# Reshaping a minibinder for a Crp/Fnr family regulator

The surface this binder covers is a stretch of strand and loop, with an exposed tryptophan, prolines and an isoleucine, bordered by charged side chains. It belongs to a Crp/Fnr family transcriptional regulator from Jatrophihabitans.

Target: MPGEKSRLVSELADYATFADCSKSDITALVDAGGRFTLPAGWPLVQEGIPADACYVLTEGTALVFSQREQIAEIGAGDLVGETTLLGGGQRTATVTSSSRVAGLRVENDALKPVLDKHPKLAEAFRAVYDAHQR

Starting binder, a helical protein of 81 residues: DELEDLEEYLQRWKKVVKYVIKKGDRDLLEQTIDDLRALVRYAEREIEENEDDEEKVKFLERLKRTTEELIEKLEEALKKL

Structure prediction before any mutation:
């Protein structure tokens, strides 16, 4: 278990998404959540339904659908579920695994205080949110 | 480990079903039923592919049964619209 979280910290630290974050920032993020895995073909978040957690993918691929059309493919380093957290609404695309996926899952209630204490991490989440709105 | 992650995922579906029923939106109810039927088909395939693993089959049968119960709740809610 401790080695698993240390491995997640190392993986996340190498992603462009968290390039401006310190190891302390990323450790706080990982400590707030847990590792998850899902088989292929399973939705992580669903259009029209508020997400209660954010996911950072470390393995596998997922497809992004809006109004039943595939609009993107995502993988390791990508963040899912930030729209409900930062946008306050139900406007999310459906994100469904296209392979077995793994990574970090953090419930939004646990994530919010971490973002409050770690401005560089909050900036990283905001940047992803802004990019997805374009 | 993988079975524990699937258990957590099933609990998330229970929360989703409760939300969708409360919302009372026909399209969301129908979409959620379709998603859960896909989960039942997944469980059925995994049971067939893992017949030799009694512990995994027992878990997958419970997953299937629970998912079917959730579908029944959604179908009941849909009839009341």
């Amino acid at each position: 278990m401790p080695g698993e979280k240390s491995r997640l910290v190392s993986e996340l630290a190498d992603y462009a998404t968290f390039a401006d974050c310190s190891k302390s920032d990323i450790t706080a993020l990982v400590d707030a959540g847990g590792r998850f895995t899902l088989p292929a073909g399973w939705p992580l978040v669903q259009e029209g339904i508020p997400a209660d957690a954010c996911y950072v993918l470390t393995e596998g691929t997922a497809l992004v659908f809006s109004q039943r059309e595939q609009i993107a493919e995502i993988g390791a380093g990508d963040l899912v579920g930030e729209t409900t957290l930062l946008g306050g609404g139900q406007r999310t695309a459906t994100v469904t695994s296209s392979s077995r996926v793994a990574g970090l899952r953090v419930e939004n209630d646990a994530l919010k205080p971490v973002l409050d204490k770690h401005p560089k991490l909050a900036e990283a989440f905001r940047a992803v949110y802004d990019a997805h709105q374009r | 480990d993988e079975l524990e992650d699937l258990e957590e995922y099933l609990q998330r579906w229970k929360k989703v079903v409760k939300y969708v029923i409360k919302k009372g939106d026909r399209d969301l109810l129908e979409q959620t039923i379709d998603d859960l039927r896909a989960l039942v088909r997944y469980a059925e395939r995994e049971i067939e592919e893992n017949e030799d693993d009694e512990e995994k089959v027992k878990f997958l049968e419970r997953l299937k049964r629970t998912t079917e119960e959730l579908i029944e709740k959604l179908e009941e809610a849909l009839k009341k619209l």

Every structure and effect on binding here comes from computation, not experiment. Each mutant is compared with the parent, the best design so far. Edited residues are always the binder's.

## Alanine in place of Leu6

What does a smaller side chain do here, early in helix 1?

Prediction: The mutant is far less likely to bind, by the model. Leu6 rests against the target's Pro39 and Trp42, whereas the alanine mutant cannot be placed reliably. A methyl group is probably too short to cover those rings.

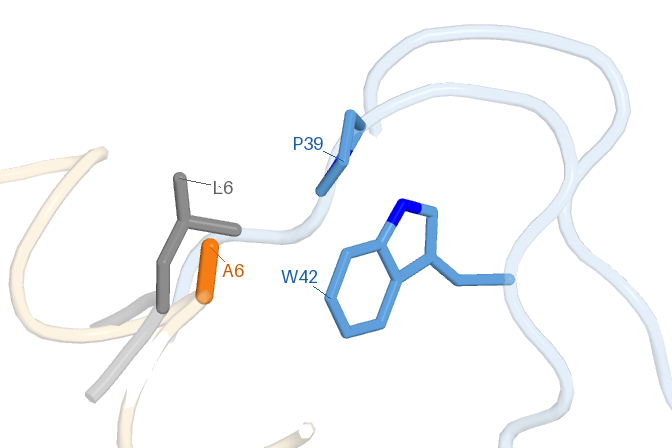
Alanine in place of Leu6 near Pro39 and Trp42, with the old side chain gray, the new one orange and target residues blue. Dashes in these pictures mark polar contacts in a single prediction; the text follows the consensus of the predictions, so the two can differ.

## Glutamine in place of Leu6, isoleucine in place of Leu39

How does a polar residue in helix 1 fare alongside a leucine isomer in helix 2?

Prediction: The calculation strongly favors the pair, which becomes the parent. Gln6 still lies against the target's Pro39 and Trp42, and Ile39 keeps leucine's contact with Trp42. Nearby, the binder's Gln31 gains a hydrogen bond to the target's Glu47 backbone, while its Arg12 and Asp35 lose bonds. Neither edit can be credited alone, but position 6 seems to need reach more than hydrophobicity.

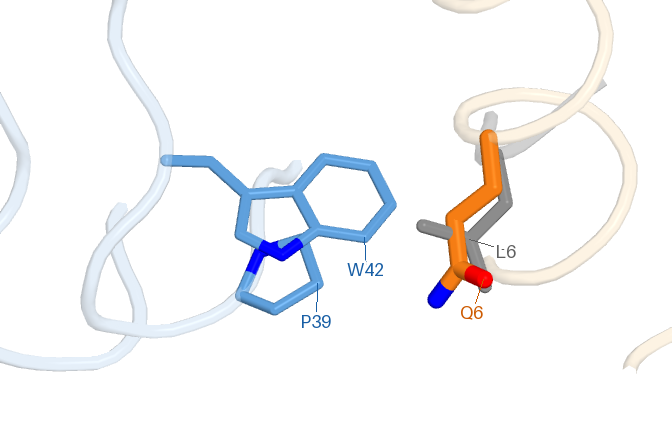
Glutamine in place of Leu6, with target Pro39 and Trp42.

## Methionine in place of Arg12, valine in place of Asp35

What if a charge on each of the first two helices turns nonpolar?

Prediction: These edits are predicted to diminish binding sharply. Arg12 lies against the target's Arg105 despite their like charges; methionine only grazes Tyr55. Valine keeps aspartate's contact with the target's Pro43, but the binder's Gln31 loses its bond to Glu47. Removing an apparent repulsion is no guarantee of improvement.

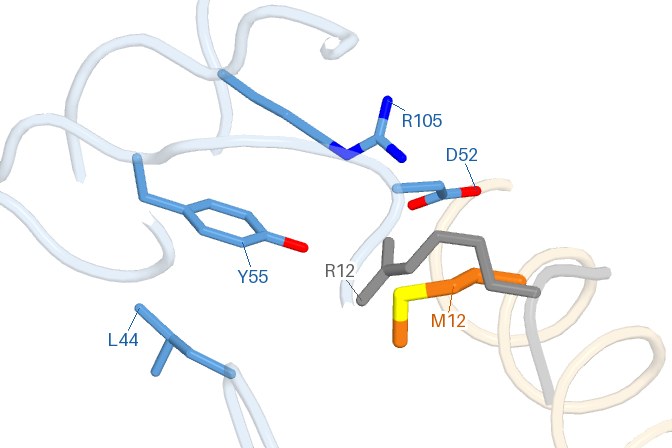
Methionine in place of Arg12, with target Leu44, Asp52, Tyr55 and Arg105.

## Asparagine in place of Val16

How does an amide fare farther along helix 1?

Prediction: By the model, this mutant is more likely to bind, and it becomes the parent. Both valine and asparagine touch the target's Ile49, so the contacts leave the gain unexplained.

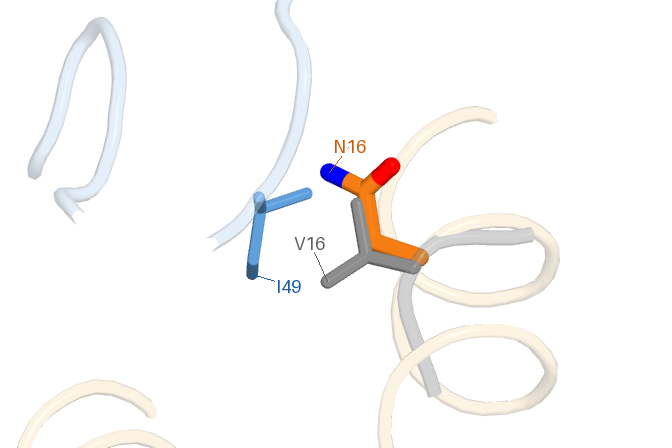
Asparagine in place of Val16, with target Ile49.

## Lysine in place of Asp27, glycine in place of Asp52

What follows from replacing acids in helix 2 and a loop?

Prediction: The calculation sees essentially no change, and the parent stays. Asp27 only brushes the target's Arg68, and lysine finds no lasting partner. Binder position 52 makes no stable target contact either way.

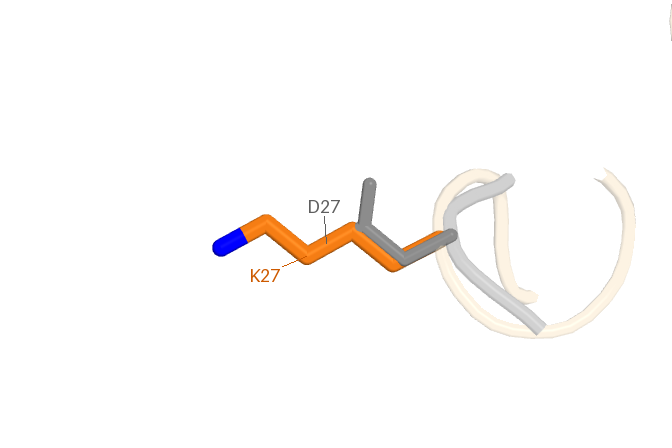
Lysine in place of Asp27, with no target residue near enough to draw.

## Alanine in place of Glu2

Does the tip of helix 1 matter?

Prediction: The edit is predicted to diminish binding. Glu2 lies against the target's Thr37 and forms a salt bridge with Arg100. Alanine scarcely reaches Thr37 and has no charge, which likely explains the loss.

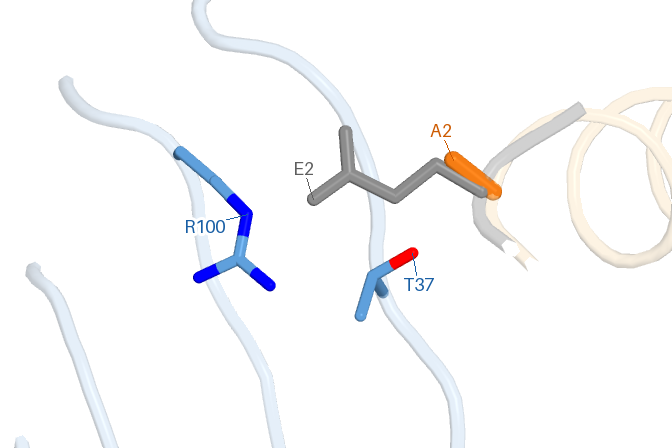
Alanine in place of Glu2, with target Thr37 and Arg100.

## Tyrosine in place of Glu2, isoleucine in place of Tyr42

What happens when helix 1 gains a ring and helix 2 loses one?

Prediction: The pair is heavily disfavored by the calculation. Tyr2 meets the target's Pro39 but gives up Thr37 and the Arg100 salt bridge. Tyr42 covers the target's Pro39 and Trp42, whereas isoleucine touches Gly41 and Trp42. The binder's Gln6 also leaves Pro39. Either edit could be responsible.

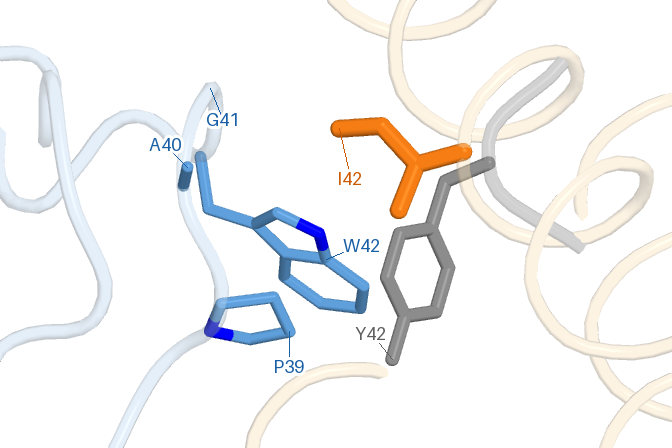
Isoleucine in place of Tyr42, with target Pro39, Ala40, Gly41 and Trp42.

## Alanine in place of Tyr9

How does helix 1 respond to trimming this aromatic residue?

Prediction: The model finds this mutant less likely to bind. Tyr9 nestles against the target's Leu38 and Trp42 and hydrogen-bonds to the Pro43 backbone. Alanine retains only Trp42, suggesting that tyrosine's bulk, its hydroxyl or both contribute.

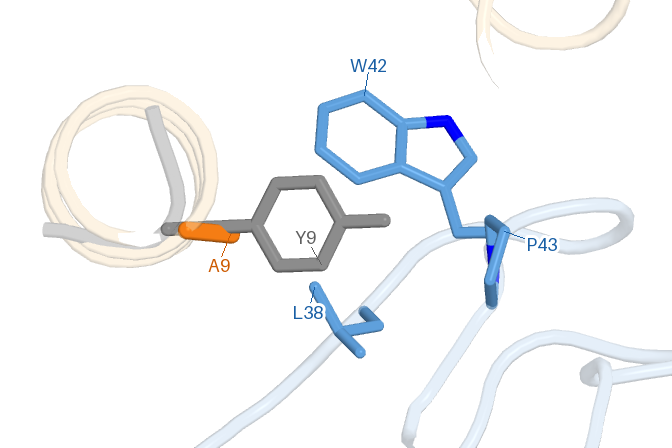
Alanine in place of Tyr9, with target Leu38, Trp42 and Pro43.

## Glutamate in place of Gln31, tyrosine in place of Ile39

What do an acid and a ring bring to helix 2?

Prediction: Together they are predicted to diminish binding greatly. In this parent, Gln31 hydrogen-bonds to the target's Arg68; glutamate merely skims Arg68 and Glu47. Tyrosine, like isoleucine, touches the target's Trp42. Repulsion from Glu47 and crowding by the ring are both plausible.

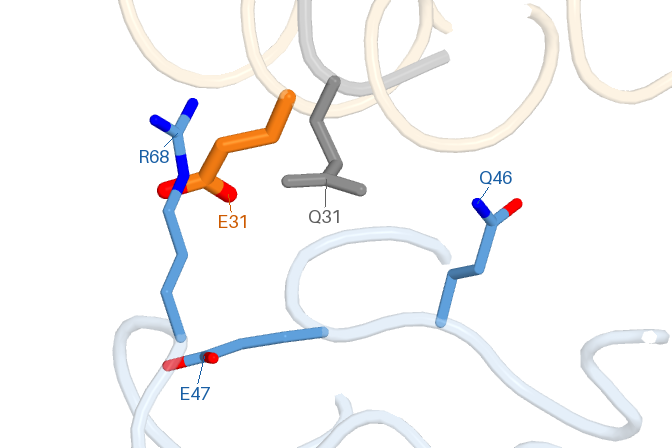
Glutamate in place of Gln31, with target Gln46, Glu47 and Arg68.

## Glutamate in place of Tyr9, asparagine in place of Asp27

What if helix 1 gains an acid while helix 2 loses one?

Prediction: This mutant is much less likely to bind, by the model. Glu9 still touches the target's Leu38 and Trp42, and gains a hydrogen bond to Tyr55 and a salt bridge with Arg105. However, the Pro43 backbone bond disappears, as does a bond from the binder's Asp5 to Thr37. Asn27, like aspartate, hardly meets the target's Arg68. The new polar contacts apparently cannot replace tyrosine, though that edit is not isolated.

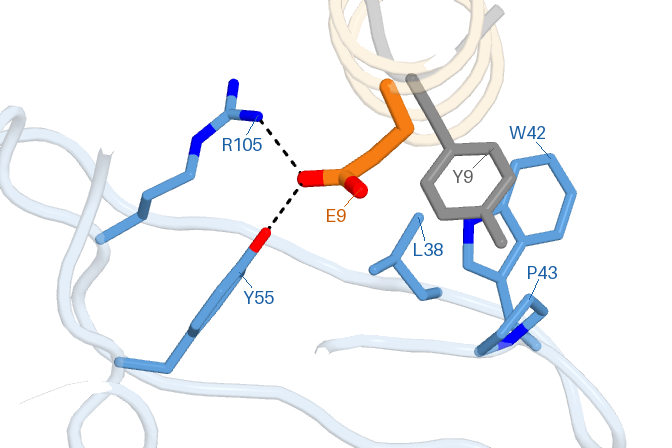
Glutamate in place of Tyr9, with target Leu38, Trp42, Pro43, Tyr55 and Arg105.

## Leucine in place of Asp5, histidine in place of Arg12

How does replacing these charges on helix 1 play out?

Prediction: The calculation strongly disfavors it. Asp5 rests on the target's Phe36 and hydrogen-bonds to both the backbone and side chain of Thr37. Leucine's side chain cannot form such bonds and just grazes Thr37. Histidine loses arginine's contact with the target's Arg105, so both positions give something up.

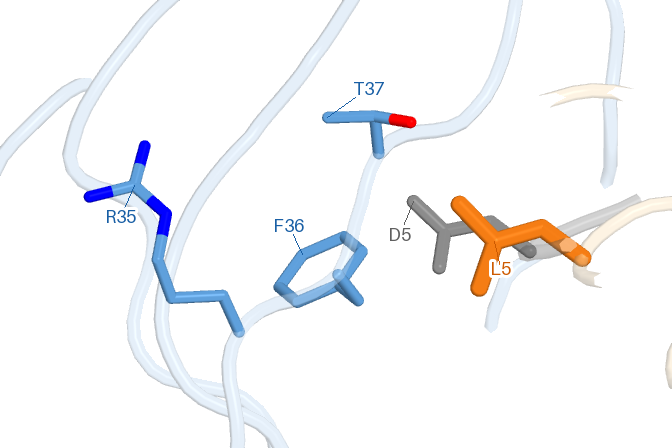
Leucine in place of Asp5, with target Arg35, Phe36 and Thr37.

## Lysine in place of Asp27

What does this charge reversal in helix 2 do alone?

Prediction: Binding is predicted to stay about the same, and the parent is kept. Only a glancing contact with the target's Arg68 is lost, so the position seems peripheral in this parent.

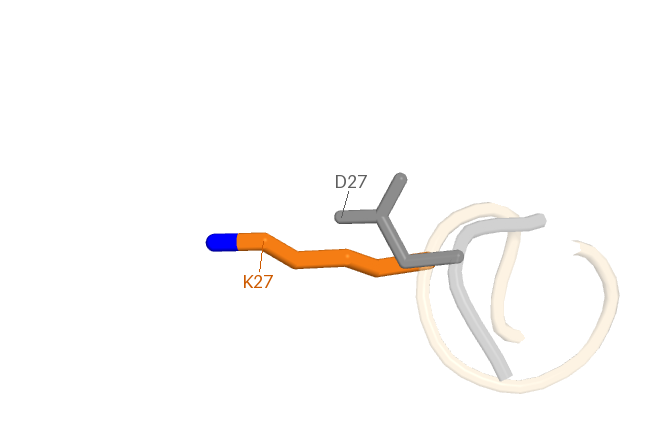
Lysine in place of Asp27, with no target residue within drawing range.

## Asparagine in place of Asp5, glutamate in place of Asp25

What comes of conservative edits in helix 1 and the following loop?

Prediction: They are disfavored by the calculation. Asn5 loses the hydrogen bonds to the target's Thr37, only brushing it, Arg35 and Phe36. The binder's Glu2 also slips off Thr37. Position 25 has no lasting target contact either way, so the missing carboxylate at position 5 is the likelier cause.

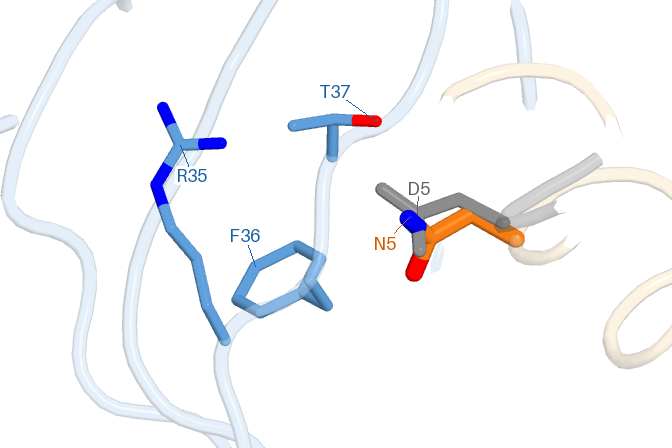
Asparagine in place of Asp5, with target Arg35, Phe36 and Thr37.

## Isoleucine in place of Leu28

Does branching matter near the start of helix 2?

Prediction: By the model, the mutant is about as likely to bind, so the parent stands. Both isomers lie against the target's Gly48, which seems to accept either shape.

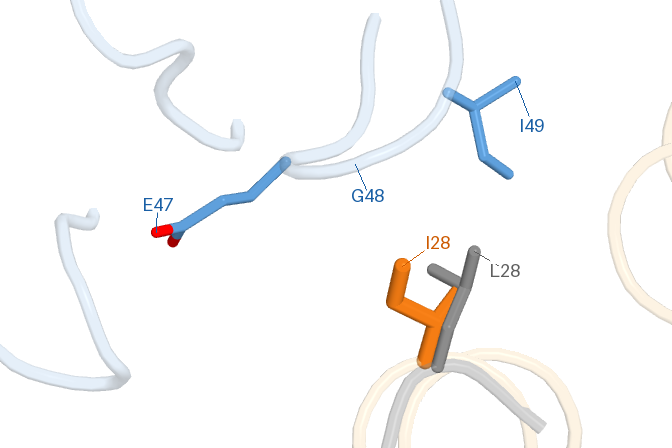
Isoleucine in place of Leu28, with target Glu47, Gly48 and Ile49.

## Arginine in place of Gln31, glutamate in place of Thr66

What do a base in helix 2 and an acid in helix 3 do together?

Prediction: They are predicted to boost binding, and this mutant becomes the parent. Arg31 trades glutamine's hydrogen bond with the target's Arg68 for one to the Glu47 backbone, and lies against both residues. The binder's Asp27 now forms a salt bridge with Arg68, perhaps offsetting the neighboring positive charges. Position 66 has no stable target contact, making arginine the likelier contributor, though it is not tested alone.

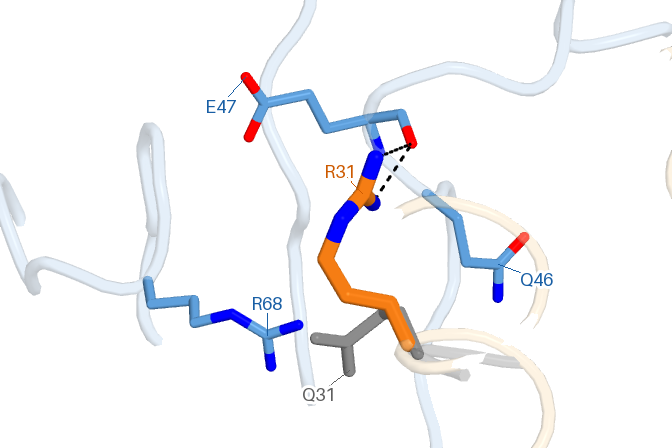
Arginine in place of Gln31, with target Gln46, Glu47 and Arg68.

## Leucine in place of Asp35

How does a hydrophobic side chain fare in the middle of helix 2?

Prediction: The calculation disfavors it. Leucine keeps aspartate's contact with the target's Pro43 and adds Gln46, so lost packing does not explain the result. The earlier mutant containing Val35 is also disfavored, hinting that this site suits a polar residue.

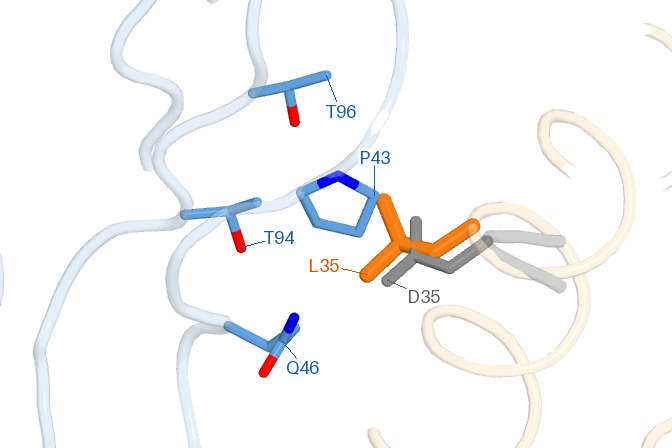
Leucine in place of Asp35, with target Pro43, Gln46, Thr94 and Thr96.

## What this target asks of a binder

The best design carries Gln6, Asn16, Arg31, Ile39 and Glu66. By the model it is far more likely to bind than the starting binder, and its interface is predicted with confidence.

Final binder: DELEDQEEYLQRWKKNVKYVIKKGDRDLLERTIDDLRAIVRYAEREIEENEDDEEKVKFLERLKRETEELIEKLEEALKKL

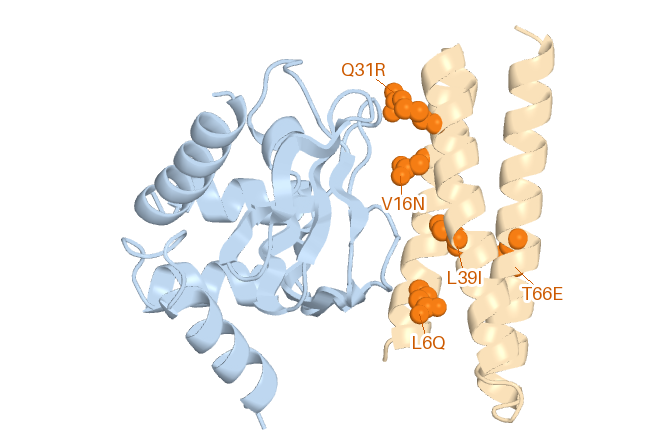
The final complex, with the target pale blue, the binder pale orange and side chains that differ from the start as orange spheres.

Along the target's strands, the predictions favor binder acids: Glu2 for Arg100 and Asp5 for Thr37. Around the target's Trp42, they favor Tyr9 with its backbone hydrogen bond, a side chain with glutamine's reach at position 6 and, on evidence from paired edits, Ile39 and Tyr42.

Beside the target's Ile49, the binder's Trp13, Tyr19 and Val20 supply packing, and asparagine is preferred to valine at position 16. Near the target's Glu47 and Arg68, the favored design uses Arg31, with Asp27 and Asp34 forming salt bridges to Arg68.

The predictions argue against alanine at binder positions 2, 6 and 9, against leucine at 35 and, less conclusively, against replacing Asp5 or Arg12. Extra hydrophobic contact or a new salt bridge does not by itself make a better predicted binder here.